# Side-chain chemistry of a minibinder against a bacterial RES domain-containing protein

This site on a bacterial RES domain-containing protein mixes nonpolar side chains with charged groups and exposed loop backbone. A binder must cover the former while compensating the latter for any water it displaces. All structures and binding effects described here were computed, not measured.

Target sequence: MLVYRIAGSKYAHDLSGMGAALFGGRWNKKGIPVLYTSESQALSLLETVVNTPPMLVPQMELLILKIPDDSIEEIKGDALPKNWFKYPAPTILAEMGSKWAIQKSTLALKVPSSIIPSSFNYLLNCWHPRFSEVELLSREIFHFDPRLKK

Starting binder, 94 residues: MNKEEALKFLKEVKEEMEKLEKLEKELEKMGLSEEELEKLKDKIYMAELKLGAEFYDVAKEFPDPDYDIGQYGEGWRDIGMTAEQMEEIIKKIE

The two are predicted to dock like this:
Amino acid sequence: MLVYRIAGSKYAHDLSGMGAALFGGRWNKKGIPVLYTSESQALSLLETVVNTPPMLVPQMELLILKIPDDSIEEIKGDALPKNWFKYPAPTILAEMGSKWAIQKSTLALKVPSSIIPSSFNYLLNCWHPRFSEVELLSREIFHFDPRLKK
Amino acid sequence: MNKEEALKFLKEVKEEMEKLEKLEKELEKMGLSEEELEKLKDKIYMAELKLGAEFYDVAKEFPDPDYDIGQYGEGWRDIGMTAEQMEEIIKKIE
């Protein structure tokens, strides 16, 4: 199956999950290397727009990744606390994602988007033995429309 | 850490980031082999990513009234921080 990621051009080559490990994320604690991807290019753009500060937008690249579809665990929205989509995110989300990553049960974790909960993001576990099966199909300059971040 | 101590730390991290960014630009001029150049670029990249994370961890505790740097934490892991971005954030904290 295909998943999508937008990253700053300086960091687009790095599939190690070190950005998530160093900064933490909604679904991972610091020290846990995961790669955040989206089910569609449009969702990846929305995630980028919401999470990019209004100043100093860098050059970005769109990554198209192919992953196996037989190693995916899902967290359903009804298993989440009522305020899971808010900022700041409840710490339980990072606990859930980190537990999944440590257990190495599946290559990918399908989670609802906090922006569009009927759409899904896919965390890729960089520690999982099957991470070597993740294929980078395309990496191209993404032209960020300035009207998206006025 | 109080605001004054935090600003001192953030300015020091920004200065270290500036040194790394300058070194990155000069690296191509050093006449290195392709293998040596790639290894040094990787080391600089990892140092820059770590400085960005250290900057973010302190800066997020001092939100500007107009925006909260912590709100963008999920973006910083994917876009990184430059010395120029660090300077703009410092100005908003002061």

Mutated positions belong to the binder, and their contact partners to the target.

## Helices 2 and 3 around target Phe23

The first mutant was Gly75→Ala/Trp76→Tyr. Gly75 had grazed target Asn51, and Trp76 had rested against Phe23 and Pro53. When the pair was applied, predicted binding went up. Tyr76 kept both partners, while Ala75 packed against Asn51 and may have steadied helix 3, although their contributions were not separated. Both were carried forward in the best design so far.

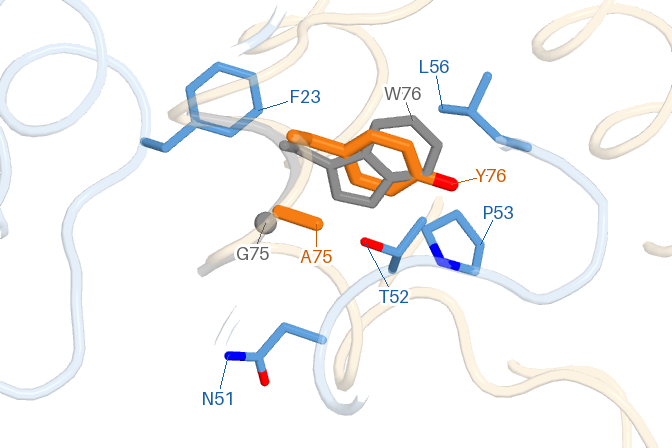
Gly75→Ala/Trp76→Tyr near target Phe23, Asn51 and Pro53, with old side chains gray, new ones orange and target residues blue. Dashes in these pictures mark polar contacts in a single prediction; the text follows the consensus of the predictions, so the two can differ.

Ala53→Ile/Arg77→Gly changed an alanine facing target Leu22 and Phe23 and an arginine lying across Gly19, Ala20, Phe23 and Tyr36. The takeaway was a sharp deterioration in predicted binding. Ile53 kept its partners, but Gly77 only brushed Gly19 and Phe23, suggesting a cost from lost arginine packing.

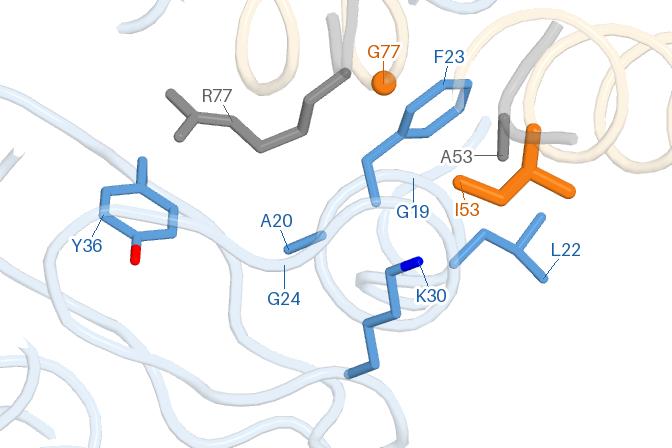
Ala53→Ile/Arg77→Gly beside target Gly19, Leu22, Phe23 and Tyr36.

Leu49→Gly/Asp78→Asn/Ile89→Val altered a leucine contacting target Tyr11, Met18, Leu22 and Phe23, an aspartate salt-bridged to Arg5, and an isoleucine touching Met55. Introduced into the best design so far, it greatly weakened computed binding. Gly49 and Val89 made little contact. Asn78 kept the backbone hydrogen bond to target Gly8 but held Arg5 by a hydrogen bond alone. Lost packing and lost charge pairing could both have mattered.

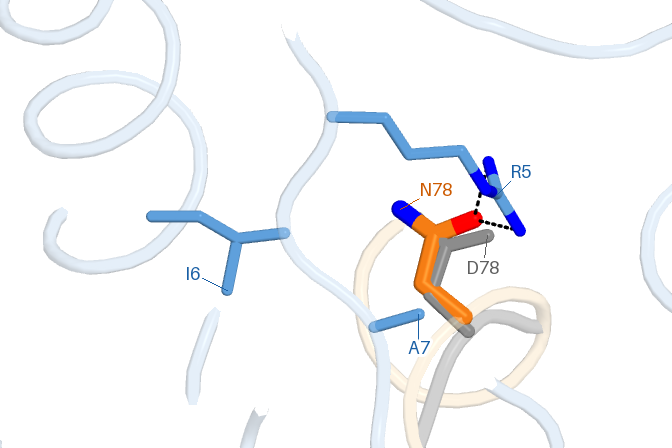
Asp78→Asn beside target Arg5, Ile6 and Ala7.

Glu24→Phe/Arg77→Tyr replaced a salt-bridge partner of target Lys10 and the arginine covering Phe23 and Tyr36. Predicted binding was far down against the best design so far. Phe24 lay against Lys10, and Tyr77 retained the arginine's partners, so aromatic contact apparently could not replace one or both charged side chains.

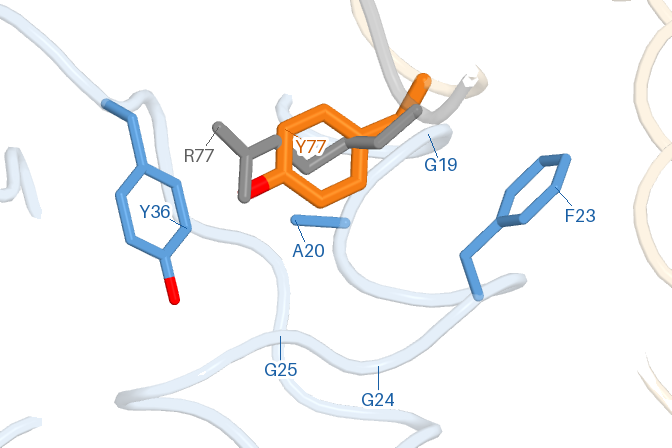
Arg77→Tyr among target Gly19, Ala20, Phe23 and Tyr36.

In Tyr45→Pro/Ala53→Met/Lys92→Arg, the original tyrosine touched target Lys10 and Tyr11, the alanine met Leu22 and Phe23, and the lysine skimmed Met55. With these mutations applied, modelled binding fell steeply. Pro45 and Met53 kept their partners, while Arg92 had no stable one. Proline may have strained helix 2, or methionine crowded the interface.

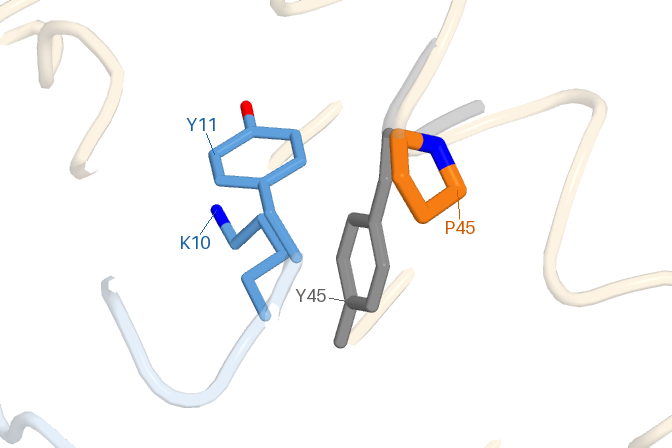
Tyr45→Pro beside target Lys10 and Tyr11.

## Helix 3 beside target Asn51

Lys50→Glu/Tyr72→Trp/Ala75→Asp changed residues resting, respectively, on target Leu22, the Asn51–Pro54 stretch, and Asn51. The predicted result was much poorer binding. The binder shifted, Glu50 scarcely reached Leu22, Trp72 retained only Pro53, and Asp75 approached target Glu47. Reduced packing and repulsion between acids were plausible causes.

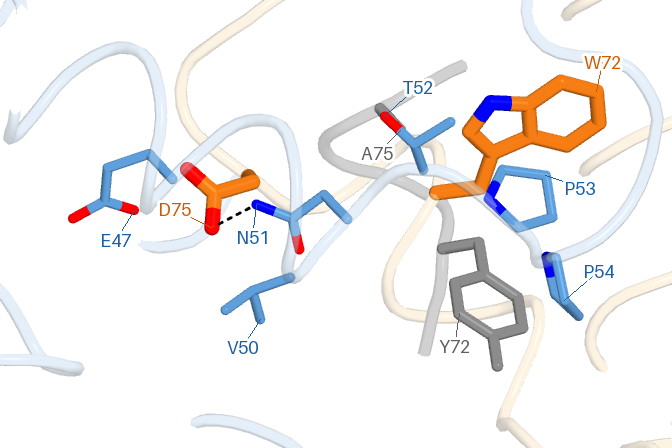
Tyr72→Trp/Ala75→Asp near target Glu47, Asn51 and Pro53.

Gln71→Leu/Ala75→Arg/Tyr76→Trp involved the glutamine on target Tyr87, the alanine on Asn51, and the ring on Phe23 and Pro53. When it was introduced, predicted binding weakened. All these contacts survived, and Arg75 also reached target Thr48, so packing at the mutated positions did not explain the decline. The mutant did, however, overwrite both mutations adopted earlier.

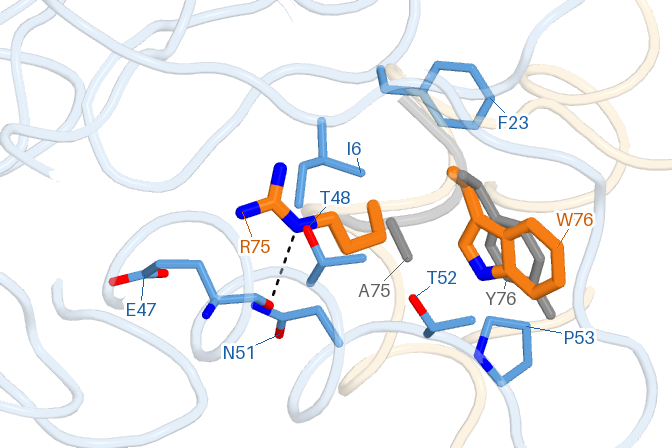
Ala75→Arg/Tyr76→Trp near target Phe23, Thr48, Asn51 and Pro53.

## The face of helix 2 and its neighbours

Tyr45→Phe/Asp57→Gln/Lys92→Leu altered the ring on target Lys10 and Tyr11, a salt bridge to Lys30, and a marginal contact with Met55. Computed binding was about level with the best design so far, which was retained. Phe45 kept its partners, Gln57 touched Lys30 and hydrogen-bonded to the target Phe23 backbone, and Leu92 made no lasting contact. The hydroxyl and salt bridge seemed replaceable in this combination.

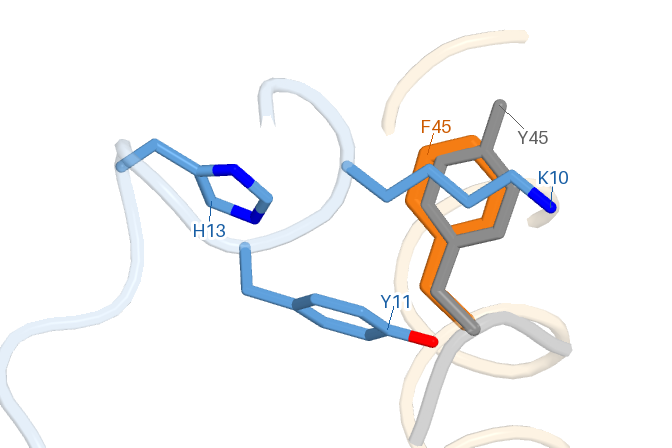
Tyr45→Phe beside target Lys10, Tyr11 and His13.

Leu49→Tyr/Asp78→His replaced the leucine in the nonpolar patch around target Leu22 and the aspartate paired with Arg5. Once it was applied, predicted binding went down. Tyr49 added target Gly19, and His78 touched Tyr36 and hydrogen-bonded to Arg5. The added contacts may not have repaid the lost salt bridge.

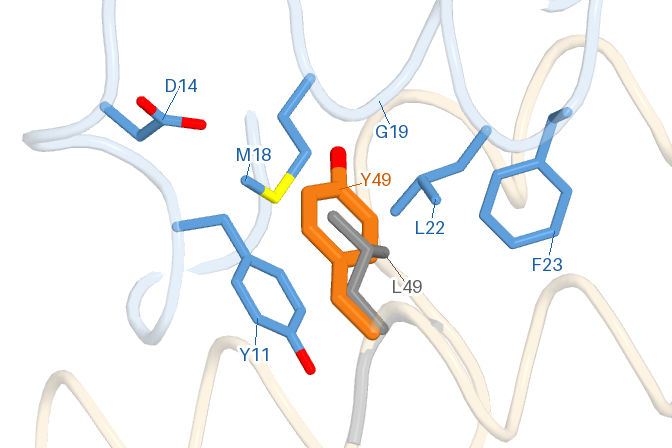
Leu49→Tyr among target Tyr11, Met18, Leu22 and Phe23.

Leu49→Gln/Arg77→Gly/Glu94→Gln changed the same leucine, the arginine spanning target Phe23 and Tyr36, and a terminal residue without a stable partner. The upshot was that modelled binding deteriorated. Gln49 lost Leu22 and Phe23, Gly77 made only glancing contacts, and Gln94 remained free. Uncovering Phe23 probably contributed, though the loss was smaller than in the earlier Gly77 mutant.

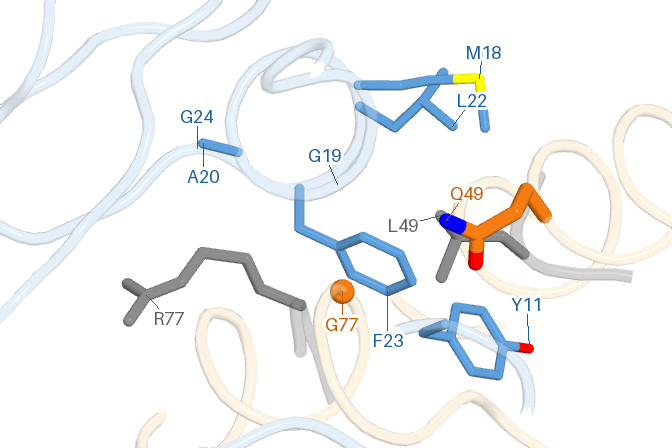
Leu49→Gln/Arg77→Gly near target Tyr11, Met18, Leu22 and Phe23.

Leu49→Met/Ala75→Asp again changed that leucine, together with the alanine on target Asn51. Its introduction left predicted binding essentially unchanged, and it was not carried forward. Met49 retained the leucine's partners, consistent with a preference for flexible nonpolar bulk. Asp75 this time hydrogen-bonded to target Thr52, suggesting that its effect depended on context.

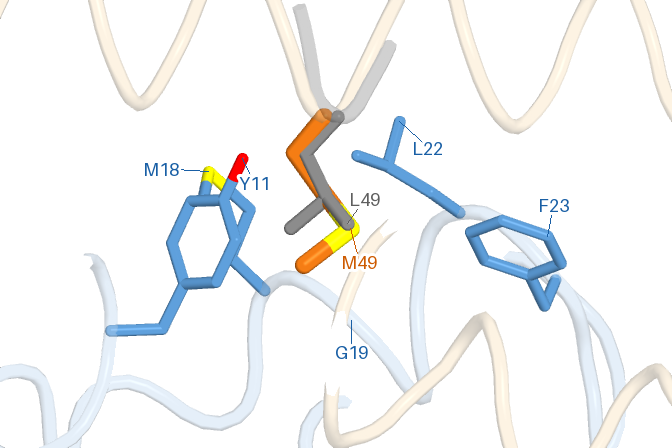
Leu49→Met among target Tyr11, Met18, Leu22 and Phe23.

## Aromatic and charged contacts around helix 3

Tyr72→Phe/Asp78→Tyr altered the ring along target Asn51–Pro54 and the acid paired with Arg5. Predicted binding was far below that of the best design so far. Phe72 kept its partners, while Tyr78 lay against Arg5, Ala7 and Tyr36 without a salt bridge. The missing charge was a likely cause, although loss of the hydroxyl at position 72 could have contributed.

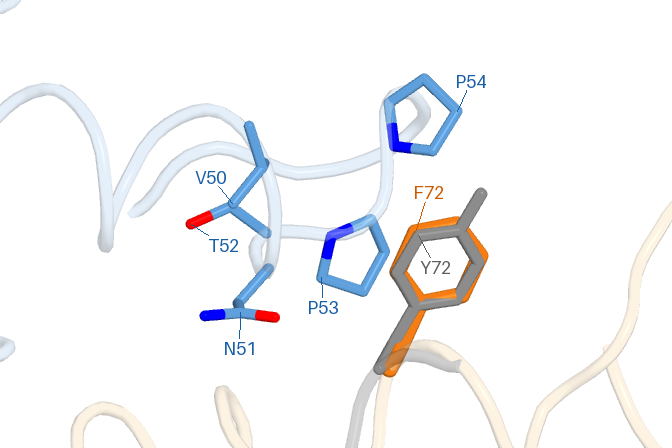
Tyr72→Phe along target Asn51, Thr52, Pro53 and Pro54.

Asp57→Lys/Arg77→Thr replaced the salt-bridge partner of target Lys30 and the arginine reaching Phe23 and Tyr36. When it was applied, computed binding dropped sharply. Lys57 hardly contacted Lys30, and Thr77 kept Gly19, Ala20 and Phe23 but lost Tyr36. Charge reversal and shorter reach may both have been costly.

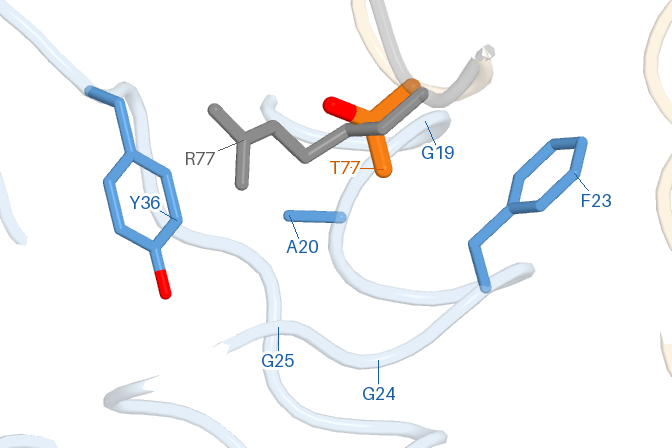
Arg77→Thr among target Gly19, Ala20, Phe23 and Tyr36.

In Glu74→Phe/Tyr76→Pro, the original glutamate paired with target Arg26, hydrogen-bonded to Asn51 and sat near Glu47, while the tyrosine touched Phe23 and Pro53. The prediction was a severe loss of binding. Phe74 contacted Tyr36, Glu47 and Asn51, and Pro76 retained only Phe23. Proline here removed an aromatic contact and may have distorted helix 3.

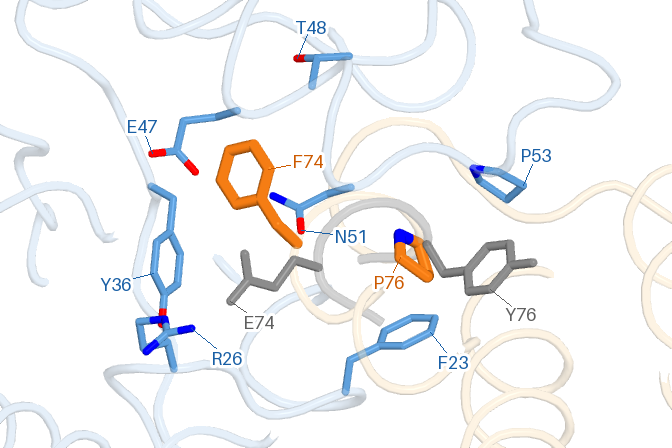
Glu74→Phe/Tyr76→Pro near target Phe23, Arg26, Glu47, Asn51 and Pro53.

## Target Lys10 and the wider interface

Glu48→Ala/Ala53→Leu/Tyr56→Val changed an acid paired with target Lys10, the alanine on Leu22 and Phe23, and a ring on Phe23. Introducing it greatly weakened predicted binding. The binder could not be placed reliably on the target, so contacts offered no explanation.

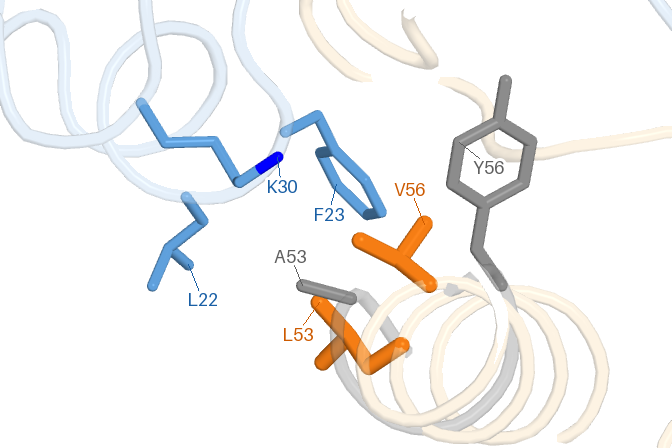
Ala53→Leu/Tyr56→Val with target Leu22, Phe23 and Lys30.

Glu24→Leu/Glu48→Arg replaced both acids salt-bridged to target Lys10. Modelled binding was far down relative to the best design so far. Leu24 had no persistent partner, and Arg48 put a positive charge beside Lys10, probably turning attraction into repulsion.

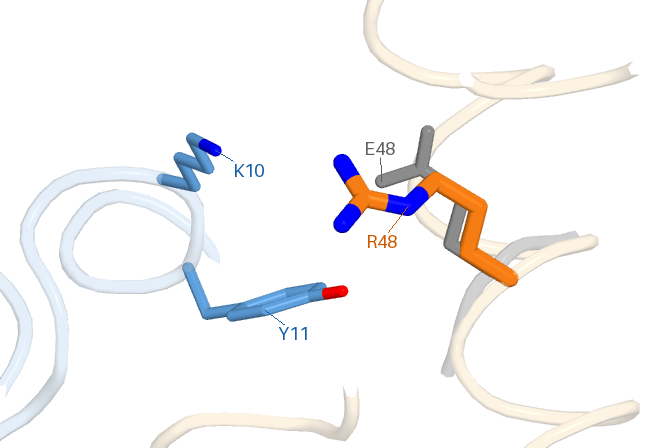
Glu48→Arg beside target Lys10 and Tyr11.

Glu48→Gln/Glu74→Pro/Ile79→Ala altered one partner of target Lys10, the glutamate near Arg26 and Glu47, and an isoleucine on Gly8 and Pro58. When it was applied, predicted binding went up, and all three mutations were kept. Gln48 hydrogen-bonded to Lys10, which stayed paired with binder Glu24, while Pro74 touched Asn51 and Ala79 met Met60. Relief of repulsion from Glu47 may have offset the lost Arg26 salt bridge, but no single mutation could be credited.

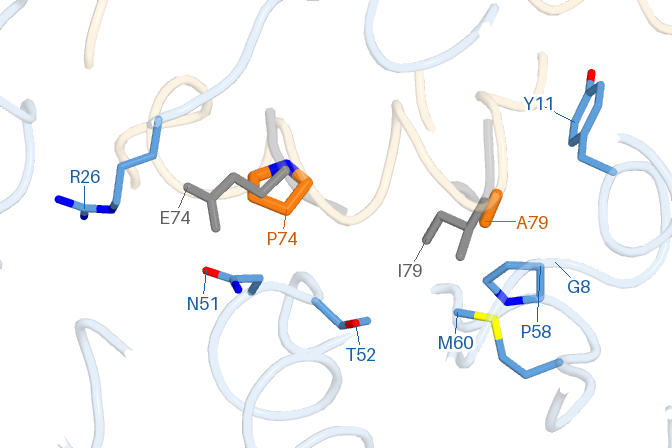
Glu74→Pro/Ile79→Ala near target Gly8, Arg26, Asn51, Pro58 and Met60.

## The interface as a whole

The best design overall carried Glu48→Gln/Glu74→Pro/Gly75→Ala/Trp76→Tyr/Ile79→Ala and was predicted to bind far better than the starting binder, with a confidently modelled interface.

Final sequence: MNKEEALKFLKEVKEEMEKLEKLEKELEKMGLSEEELEKLKDKIYMAQLKLGAEFYDVAKEFPDPDYDIGQYGPAYRDAGMTAEQMEEIIKKIE

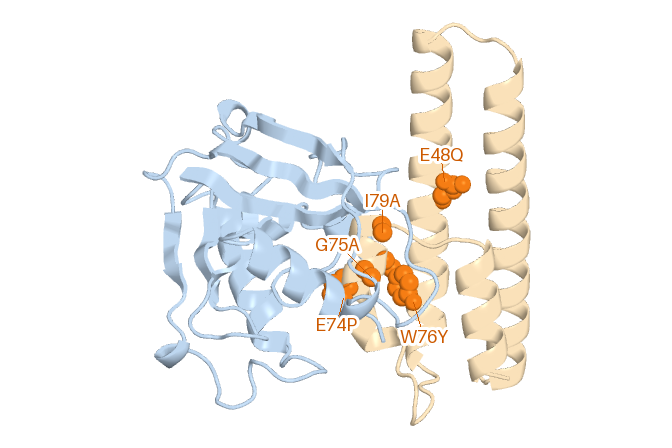
The final complex, with the target pale blue, the binder pale orange and side chains that differ from the start as orange spheres.

Because mutations came in groups, preferences at single positions remained inferences. The predictions favored covering the target's Leu22–Phe23 patch with leucine or methionine at binder position 49, a small alanine at 53, aromatic rings at 56 and 76, and an arginine at 77 that also reached target Tyr36. Tyrosine or phenylalanine at 45 suited target Lys10 and Tyr11, while binder Tyr72, Pro74 and Ala75 suited the region around Asn51. Alanine sufficed at 79.

Among polar contacts, the predictions favored binder Asp78 against target Arg5 and the Gly8 backbone, Glu24 with glutamine or glutamate at 48 against target Lys10, and aspartate or glutamine at 57 against target Lys30. They disfavored combinations that put positive charges beside those lysines, enlarged binder Ala53, replaced Arg77 or Asp78, stripped nonpolar bulk from position 49, or placed proline at 45 or 76.